# Tuning a nanobody against a NifX family protein

The starting design is a 122-residue nanobody that sits with all three of its binding loops (CDRs) against a patch of helices and loops on its target, a putative Fe-Mo cluster-binding NifX family protein from Spirochaetaceae. Every structure and effect on binding here is computed, not measured.

Target sequence: MNIAFCSTGCDLNSSVDERFGRTTNFLIYKTETGETTCIENRARTAKGGAGALAVQQLVDNNVSVIIAPEVGPQAMDALKKFNITAYNQQGASTVKEALDLWKEEKLSLIEEPGNKGLHKA

Starting nanobody: QVQLQESGGGLVQAGGSLRLSCAASGTTSRILRTGWYRQAPGKERELVAGITSGGRTNYADSVKGRFTISRDNAKNTVYLQMNSLKPEDTAVYYCAVFILRGGSDPSIEDYWGQGTQVTVSS

Predicted starting complex, target first:
């Protein structure tokens, strides 16, 4: 499966980014091979619709899991429409830390209406 | 605008097969996903199978191993091959597409077909 991270750089030692829709890069980890692909996020400088544009890039790259900070309502709706599971990156500082926490099943799901992660609707 | 033409529904004996088609036409700037949904009388509409622009597929557990979704990009057409049909598969089947609409405020919008009846007799 393909797991995407919000990243300031293009390797596993990069810091996680603070925003989903306007992250600098999506770093995509393929669990079958351990290979990574770095995607410069075209939504970073968008005037509007950054969440939708970000999700489009995830869909185009066959992402099934996104590990992210807070996710806006519009972006969350889109992730559900494409069957992309979202986890909160929590206190991870680097992509590697977030990946390790995910592998250990220590990250919380970012949920739908009725189950909000770190934010109440 | 995007228009969807569904075909391939009908009546079939249990154990039989049907192939549904969903052809999209119009200005299709970015189809991100095409999905087949079904709704039986008195039940909620459920996802049966979907295929994304990247080729990732998803199936309802009740149809895994029996149904296959595929795409012909040249024809803008998505197929649902339904094998080993059961009476429980009886429903109205709907095609839906999710599209990235461009412009100053990009958004993801959905379009739905009219539905096609699939009836599986025992």
């Amino acid at each position: 499966m393909n797991i995407a991270f919000c990243s300031t750089g293009c390797d596993l030692n990069s810091s996680v980014d603070e925003r989903f829709g306007r992250t600098t890069n999506f770093l995509i980890y393929k669990t079958e091979t351990g290979e990574t692909t770095c995607i410069e996020n075209r939504a970073r400088t968008a005037k509007g619709g950054a969440g939708a544009l970000a999700v489009q890039q995830l869909v185009d790259n066959n992402v099934s899991v996104i590990i992210a900070p807070e996710v806006g309502p519009q972006a969350m709706d889109a992730l559900k429409k494409f069957n992309i599971t979202a986890y909160n990156q929590q206190g991870a500082s680097t992509v590697k830390e977030a990946l390790d926490l995910w592998k250990e099943e220590k990250l919380s799901l970012i949920e739908e209406p009725g189950n909000k992660g770190l934010h109440k609707a | 605008q995007v228009q969807l033409q569904e075909s391939g529904g009908g009546l079939v004996q249990a154990g039989g097969s049907l192939r549904l088609s969903c052809a999209a036409s119009g200005t299709t700037s970015r189809i991100l996903r095409t999905g087949w949904y079904r709704q039986a009388p008195g039940k909620e509409r459920e996802l049966v199978a979907g295929i994304t622009s990247g080729g990732r597929t998803n199936y309802a557990d009740s149809v895994k191993g029996r149904f296959t979704i595929s795409r012909d990009n040249a024809k803008n057409t998505v197929y649902l091959q339904m094998n080993s049909l059961k009476p429980e598969d009886t429903a109205v089947y709907y095609c839906a597409v999710f599209i990235l609409r461009g412009g100053s405020d990009p958004s993801i919008e959905d379009y739905w077909g009219q539905g096609t009846q699939v009836t599986v007799s025992s």

Numbering runs sequentially along each chain, not by an antibody scheme. The binder's Leu32, Arg33, Phe98 and Ile108 gather around target Phe82, while its Arg30 and Ser53 make polar contacts with target Asp60. In CDR3, Leu100 and Pro106 rest on target Leu53.

Each design makes one swap in the parent sequence, meaning the best nanobody so far.

## 1. Ile108Leu

Q: Ile108 in CDR3 nestles against target Ala52 and Phe82. Does Ile108Leu leave predicted binding unchanged?

A: No, it drops sharply, and no reliable bound arrangement emerges. Leucine is the same size but branches farther from the backbone, so shape probably matters here.

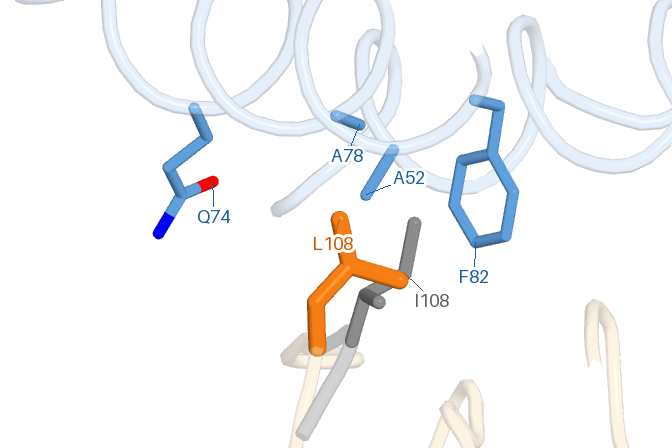
Ile108Leu, with the old side chain gray, the new one orange, and target Ala52, Gln74, Ala78 and Phe82 blue. In every panel, a dashed line is a polar contact in that particular model; the text follows the consensus of the predictions, so the two can differ.

## 2. Leu100Gln

Q: Leu100 lies against target Leu53 and Gln56. If Leu100Gln were built, would it be expected to beat the parent sequence?

A: Probably not; it falls far short, and its placement is uncertain. A polar amide is likely a poor substitute for a greasy side chain against this helix.

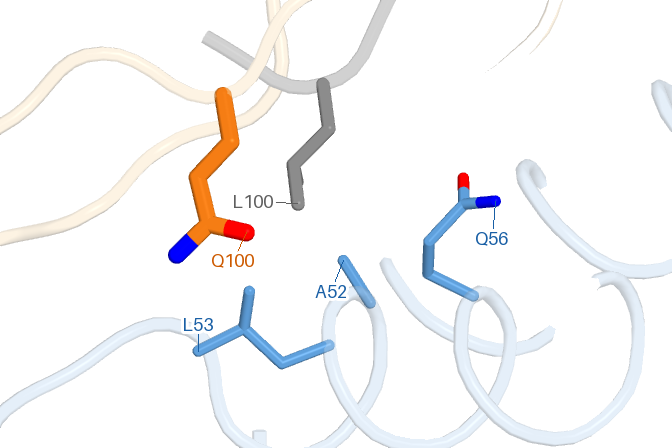
Leu100Gln beside target Ala52, Leu53 and Gln56.

## 3. Arg30Phe

Q: Arg30 in CDR1 forms a salt bridge with target Asp60. Imagine a version differing only by Arg30Phe. How would its affinity compare?

A: Predicted affinity is much lower, with no dependable model of the complex. An uncharged ring cannot form the salt bridge, which probably contributes to the loss.

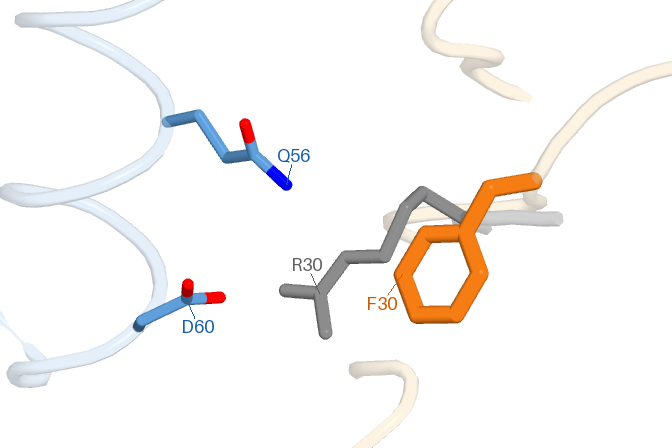
Arg30Phe near target Gln56 and Asp60.

## 4. Ser104Tyr

Q: Ser104 in CDR3 only grazes target Gly48. Is Ser104Tyr predicted to bind more strongly?

A: No, it appears far weaker and does not dock convincingly. There is little contact to lose, so the trouble may lie in fitting a bulky ring into this loop.

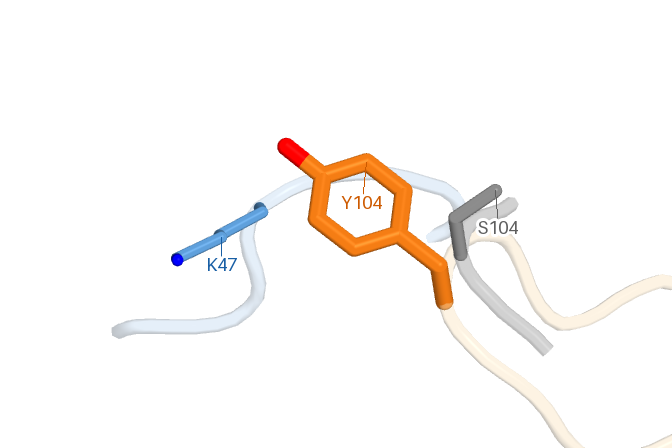
Ser104Tyr with target Lys47.

## 5. Ser53Asp

Q: Ser53 in CDR2 hydrogen-bonds to target Asp60. Does Ser53Asp help or hurt predicted binding?

A: It hurts badly, leaving the binder's position unresolved. The swap replaces a hydrogen-bond donor with a negative charge beside the target's carboxylate, making repulsion a likely cause.

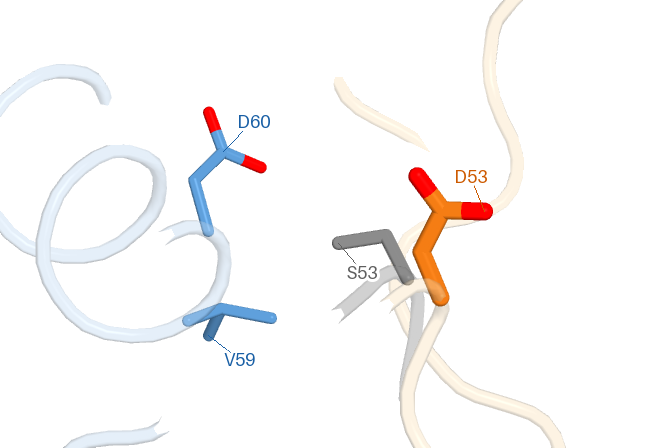
Ser53Asp beside target Val59 and Asp60.

## 6. Phe98Met

Q: Phe98 in CDR3 presses against target Lys81 and Phe82. Does Phe98Met leave modelled binding unchanged?

A: No, it goes down. Methionine reaches the same residues, but binder Arg33 loses its hydrogen bond to target Asn83, and binder Asn58 its packing there. A rigid ring may seat this region better than a flexible chain.

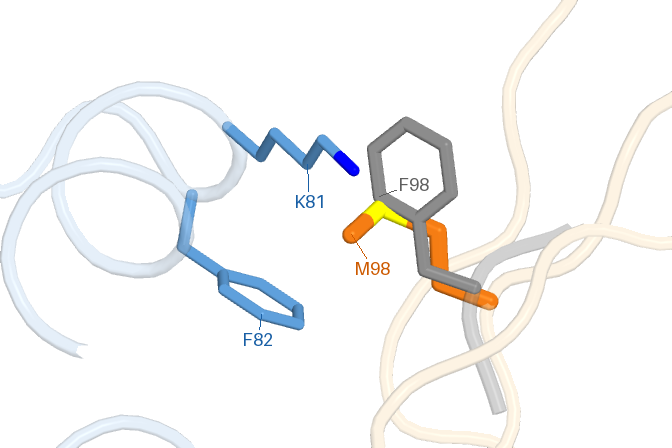
Phe98Met against target Lys81 and Phe82.

## 7. Arg30Lys

Q: Binder Arg30 pairs with target Asp60. Assuming Arg30Lys were built, would it beat the parent sequence?

A: Most likely, yes: predicted binding improves, and this becomes the parent sequence. Lys30 keeps the salt bridge, consistent with a need for positive charge. The contacts don't explain its advantage over arginine.

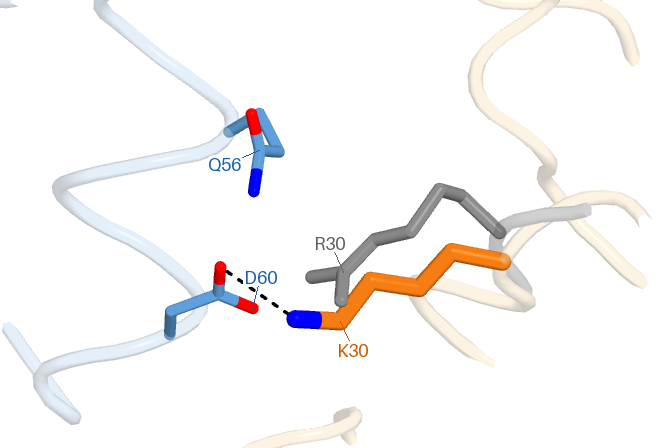
Arg30Lys near target Gln56 and Asp60.

## 8. Arg56Ser

Q: Arg56 in CDR2 lies along target Asn62 and Ser64 and hydrogen-bonds to the target backbone at Phe82 and Asn83. With Arg56Ser as the only difference, how would affinity compare?

A: It is predicted to be lower. Ser56 and the backbone of binder Gly55 now hydrogen-bond to target Asn62, but binder Arg33 and Asn58 lose their contacts with target Asn83. Serine seems too short to span two target loops as arginine does.

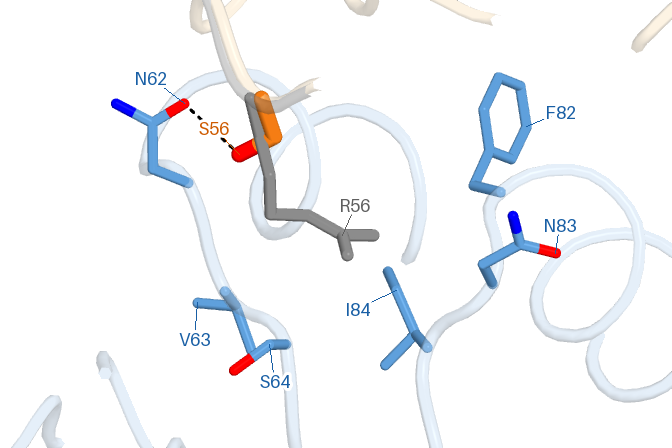
Arg56Ser among target Asn62, Ser64, Phe82 and Asn83.

## 9. Leu100Arg

Q: In the current parent sequence, Leu100 leans on target Gln56. Is Leu100Arg predicted to bind more strongly?

A: No, it appears much weaker, and no trustworthy complex results. Like glutamine, arginine brings a polar group to a spot that seems to prefer hydrocarbon, and it adds length too.

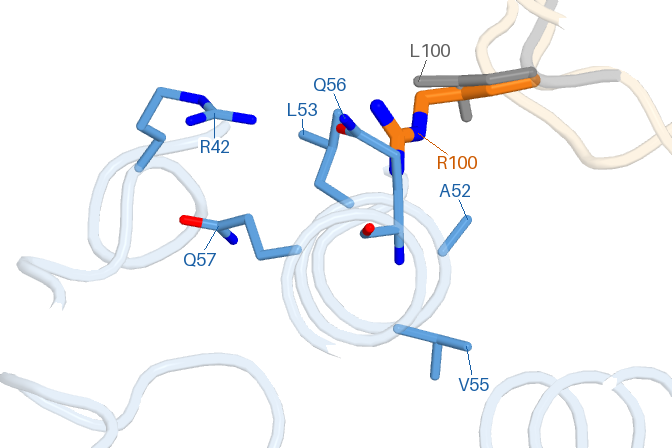
Leu100Arg laid onto the earlier design's pose, with target Ala52, Leu53, Val55 and Gln56.

## 10. Leu100Val

Q: Binder Leu100 still contacts target Gln56. Does Leu100Val help or hurt?

A: It hurts predicted binding severely, with no clear docking position. Hydrophobicity alone is apparently insufficient: valine is shorter and branches earlier, so it may not reach the helix.

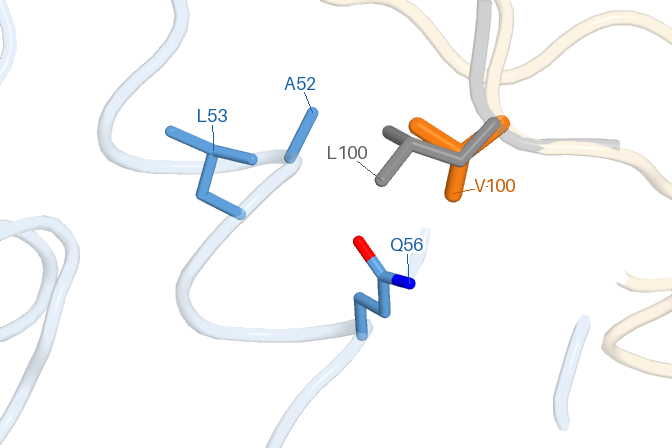
Leu100Val beside target Ala52, Leu53 and Gln56.

## 11. Ile108Leu with Lys30

Q: Binder Ile108 still sits against target Ala52 and Phe82. With Lys30 in the parent sequence, does Ile108Leu leave computed binding unchanged?

A: No, it falls steeply, and the bound arrangement is again uncertain. The same result on two backgrounds strengthens the case for isoleucine's particular shape.

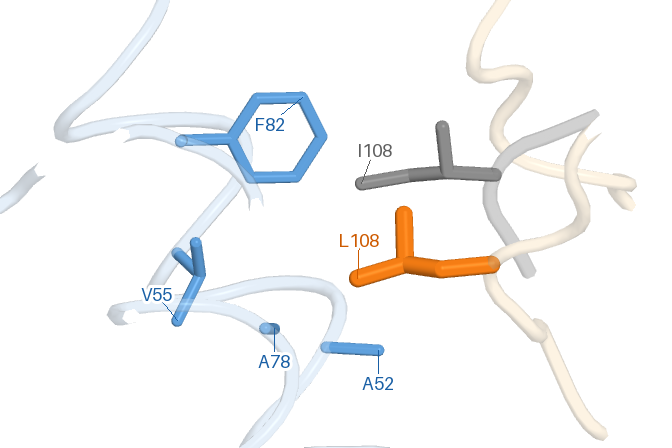
Ile108Leu among target Ala52, Val55, Ala78 and Phe82.

## 12. Ser104Tyr with Lys30

Q: Binder Ser104 just brushes target Gly48. If Ser104Tyr were built on the current parent sequence, would it bind better?

A: Probably not; it is predicted to fall short, though by less than before. Tyrosine only skims target Lys47 and Gly48, so its bulk seems to buy no useful packing. Those contacts don't explain the loss itself.

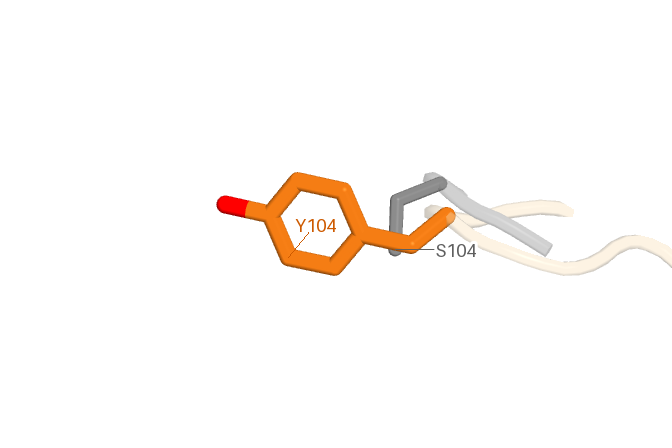
Ser104Tyr, with no target residue close enough to draw.

## 13. Arg33Gln

Q: Arg33 in CDR1 rests on target Phe82 and hydrogen-bonds to target Asn83 and the backbone of target Lys81. Picture the binder with Arg33Gln. How would its affinity compare?

A: Predicted affinity is higher, and Gln33 joins Lys30 in the parent sequence. Glutamine keeps the backbone bond and the packing but drops the bond to target Asn83, which therefore looks dispensable. Removing a positive charge near target Lys81 may be what helps.

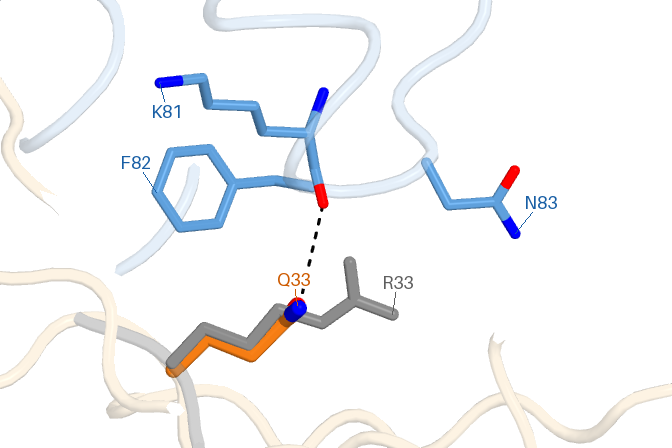
Arg33Gln beside target Lys81, Phe82 and Asn83.

## 14. Lys30Val

Q: Binder Lys30 makes the salt bridge to target Asp60. Is Lys30Val predicted to bind more strongly?

A: No, it appears weaker. The bridge disappears, and valine makes only glancing contact with target Gln56. Both uncharged residues tried here lose ground, suggesting that the charge pair matters.

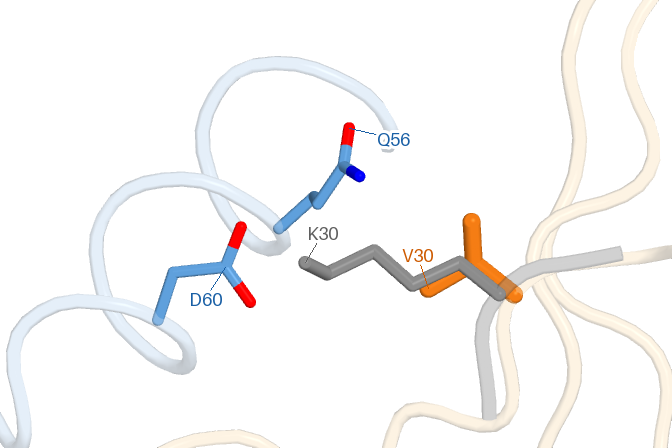
Lys30Val near target Gln56 and Asp60.

## 15. Thr57Ile

Q: Thr57 in CDR2 has no consistent contact with the target. Does Thr57Ile help or hurt?

A: It helps predicted binding and is carried into the parent sequence. Isoleucine makes no lasting contact either, so the gain is unexplained. It might act indirectly by steadying its binder neighbours, Arg56 and Asn58.

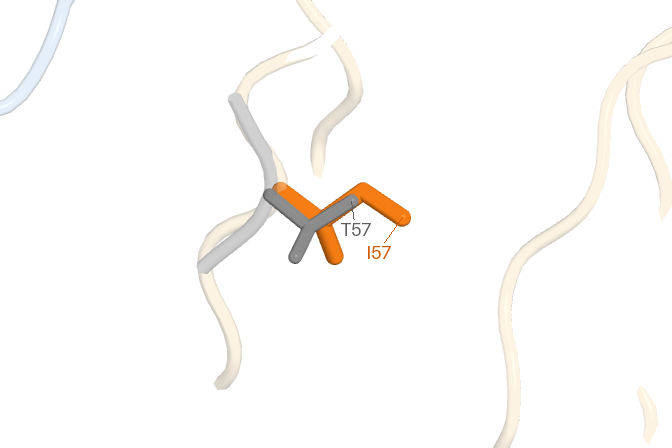
Thr57Ile, with no target residue near enough to show.

## 16. Ser104Ala

Q: Binder Ser104 lightly touches target Lys47 and Gly48. Does Ser104Ala leave predicted binding unchanged?

A: Yes, roughly, and the parent sequence keeps serine. Alanine just grazes target Gly48. The hydroxyl seems to add little, and staying small may be what counts.

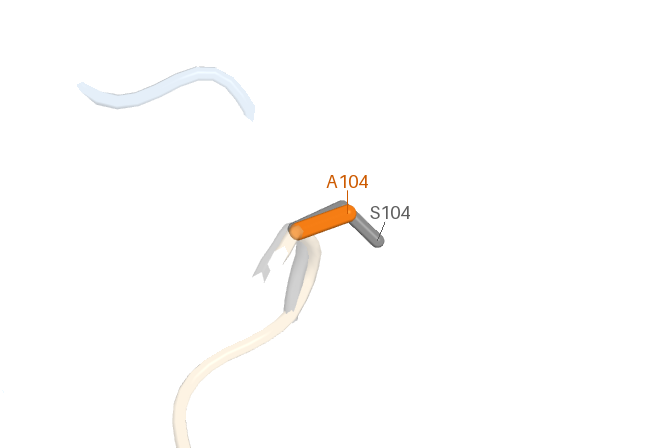
Ser104Ala, with no target residue close enough to appear.

## What this target wants

The best design is Arg30Lys + Arg33Gln + Thr57Ile. It is predicted to bind far better than the start, with a confidently modelled interface.

Its sequence: QVQLQESGGGLVQAGGSLRLSCAASGTTSKILQTGWYRQAPGKERELVAGITSGGRINYADSVKGRFTISRDNAKNTVYLQMNSLKPEDTAVYYCAVFILRGGSDPSIEDYWGQGTQVTVSS

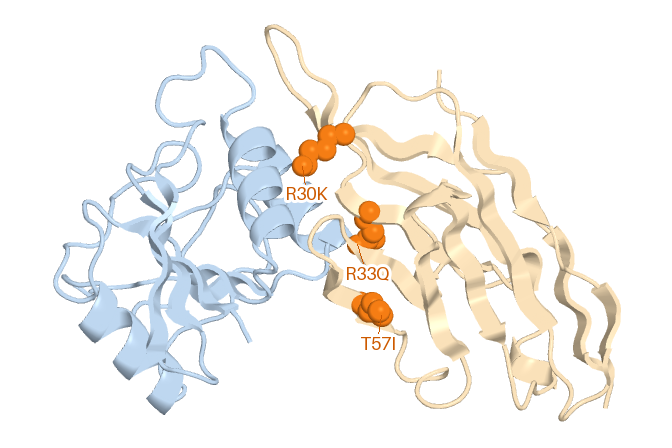
The whole final complex, with the target pale blue, the binder pale orange, and the side chains from Arg30Lys + Arg33Gln + Thr57Ile as orange spheres.

The predictions favor a close fit around target Phe82, supplied by binder Leu32, Gln33, Phe98 and Ile108, with binder Leu100 against target Leu53 and Gln56. They prefer phenylalanine at 98, leucine at 100 and isoleucine at 108, and neutral glutamine over arginine at 33.

Around that core, they favor a positive charge at binder position 30, preferably lysine, and serine's hydroxyl at 53, both facing target Asp60. A long arginine at 56 reaches the target backbone, and isoleucine is preferred at 57 for unclear reasons. The final model also pairs binder Asp110 with target Lys81, though no swap tests that salt bridge.

The predictions argue against a negative charge facing target Asp60, an uncharged residue at binder position 30, a short one at 56 and a bulky ring at 104. They also warn against treating hydrophobic side chains as interchangeable at 98, 100 and 108, where even conservative swaps cost predicted binding.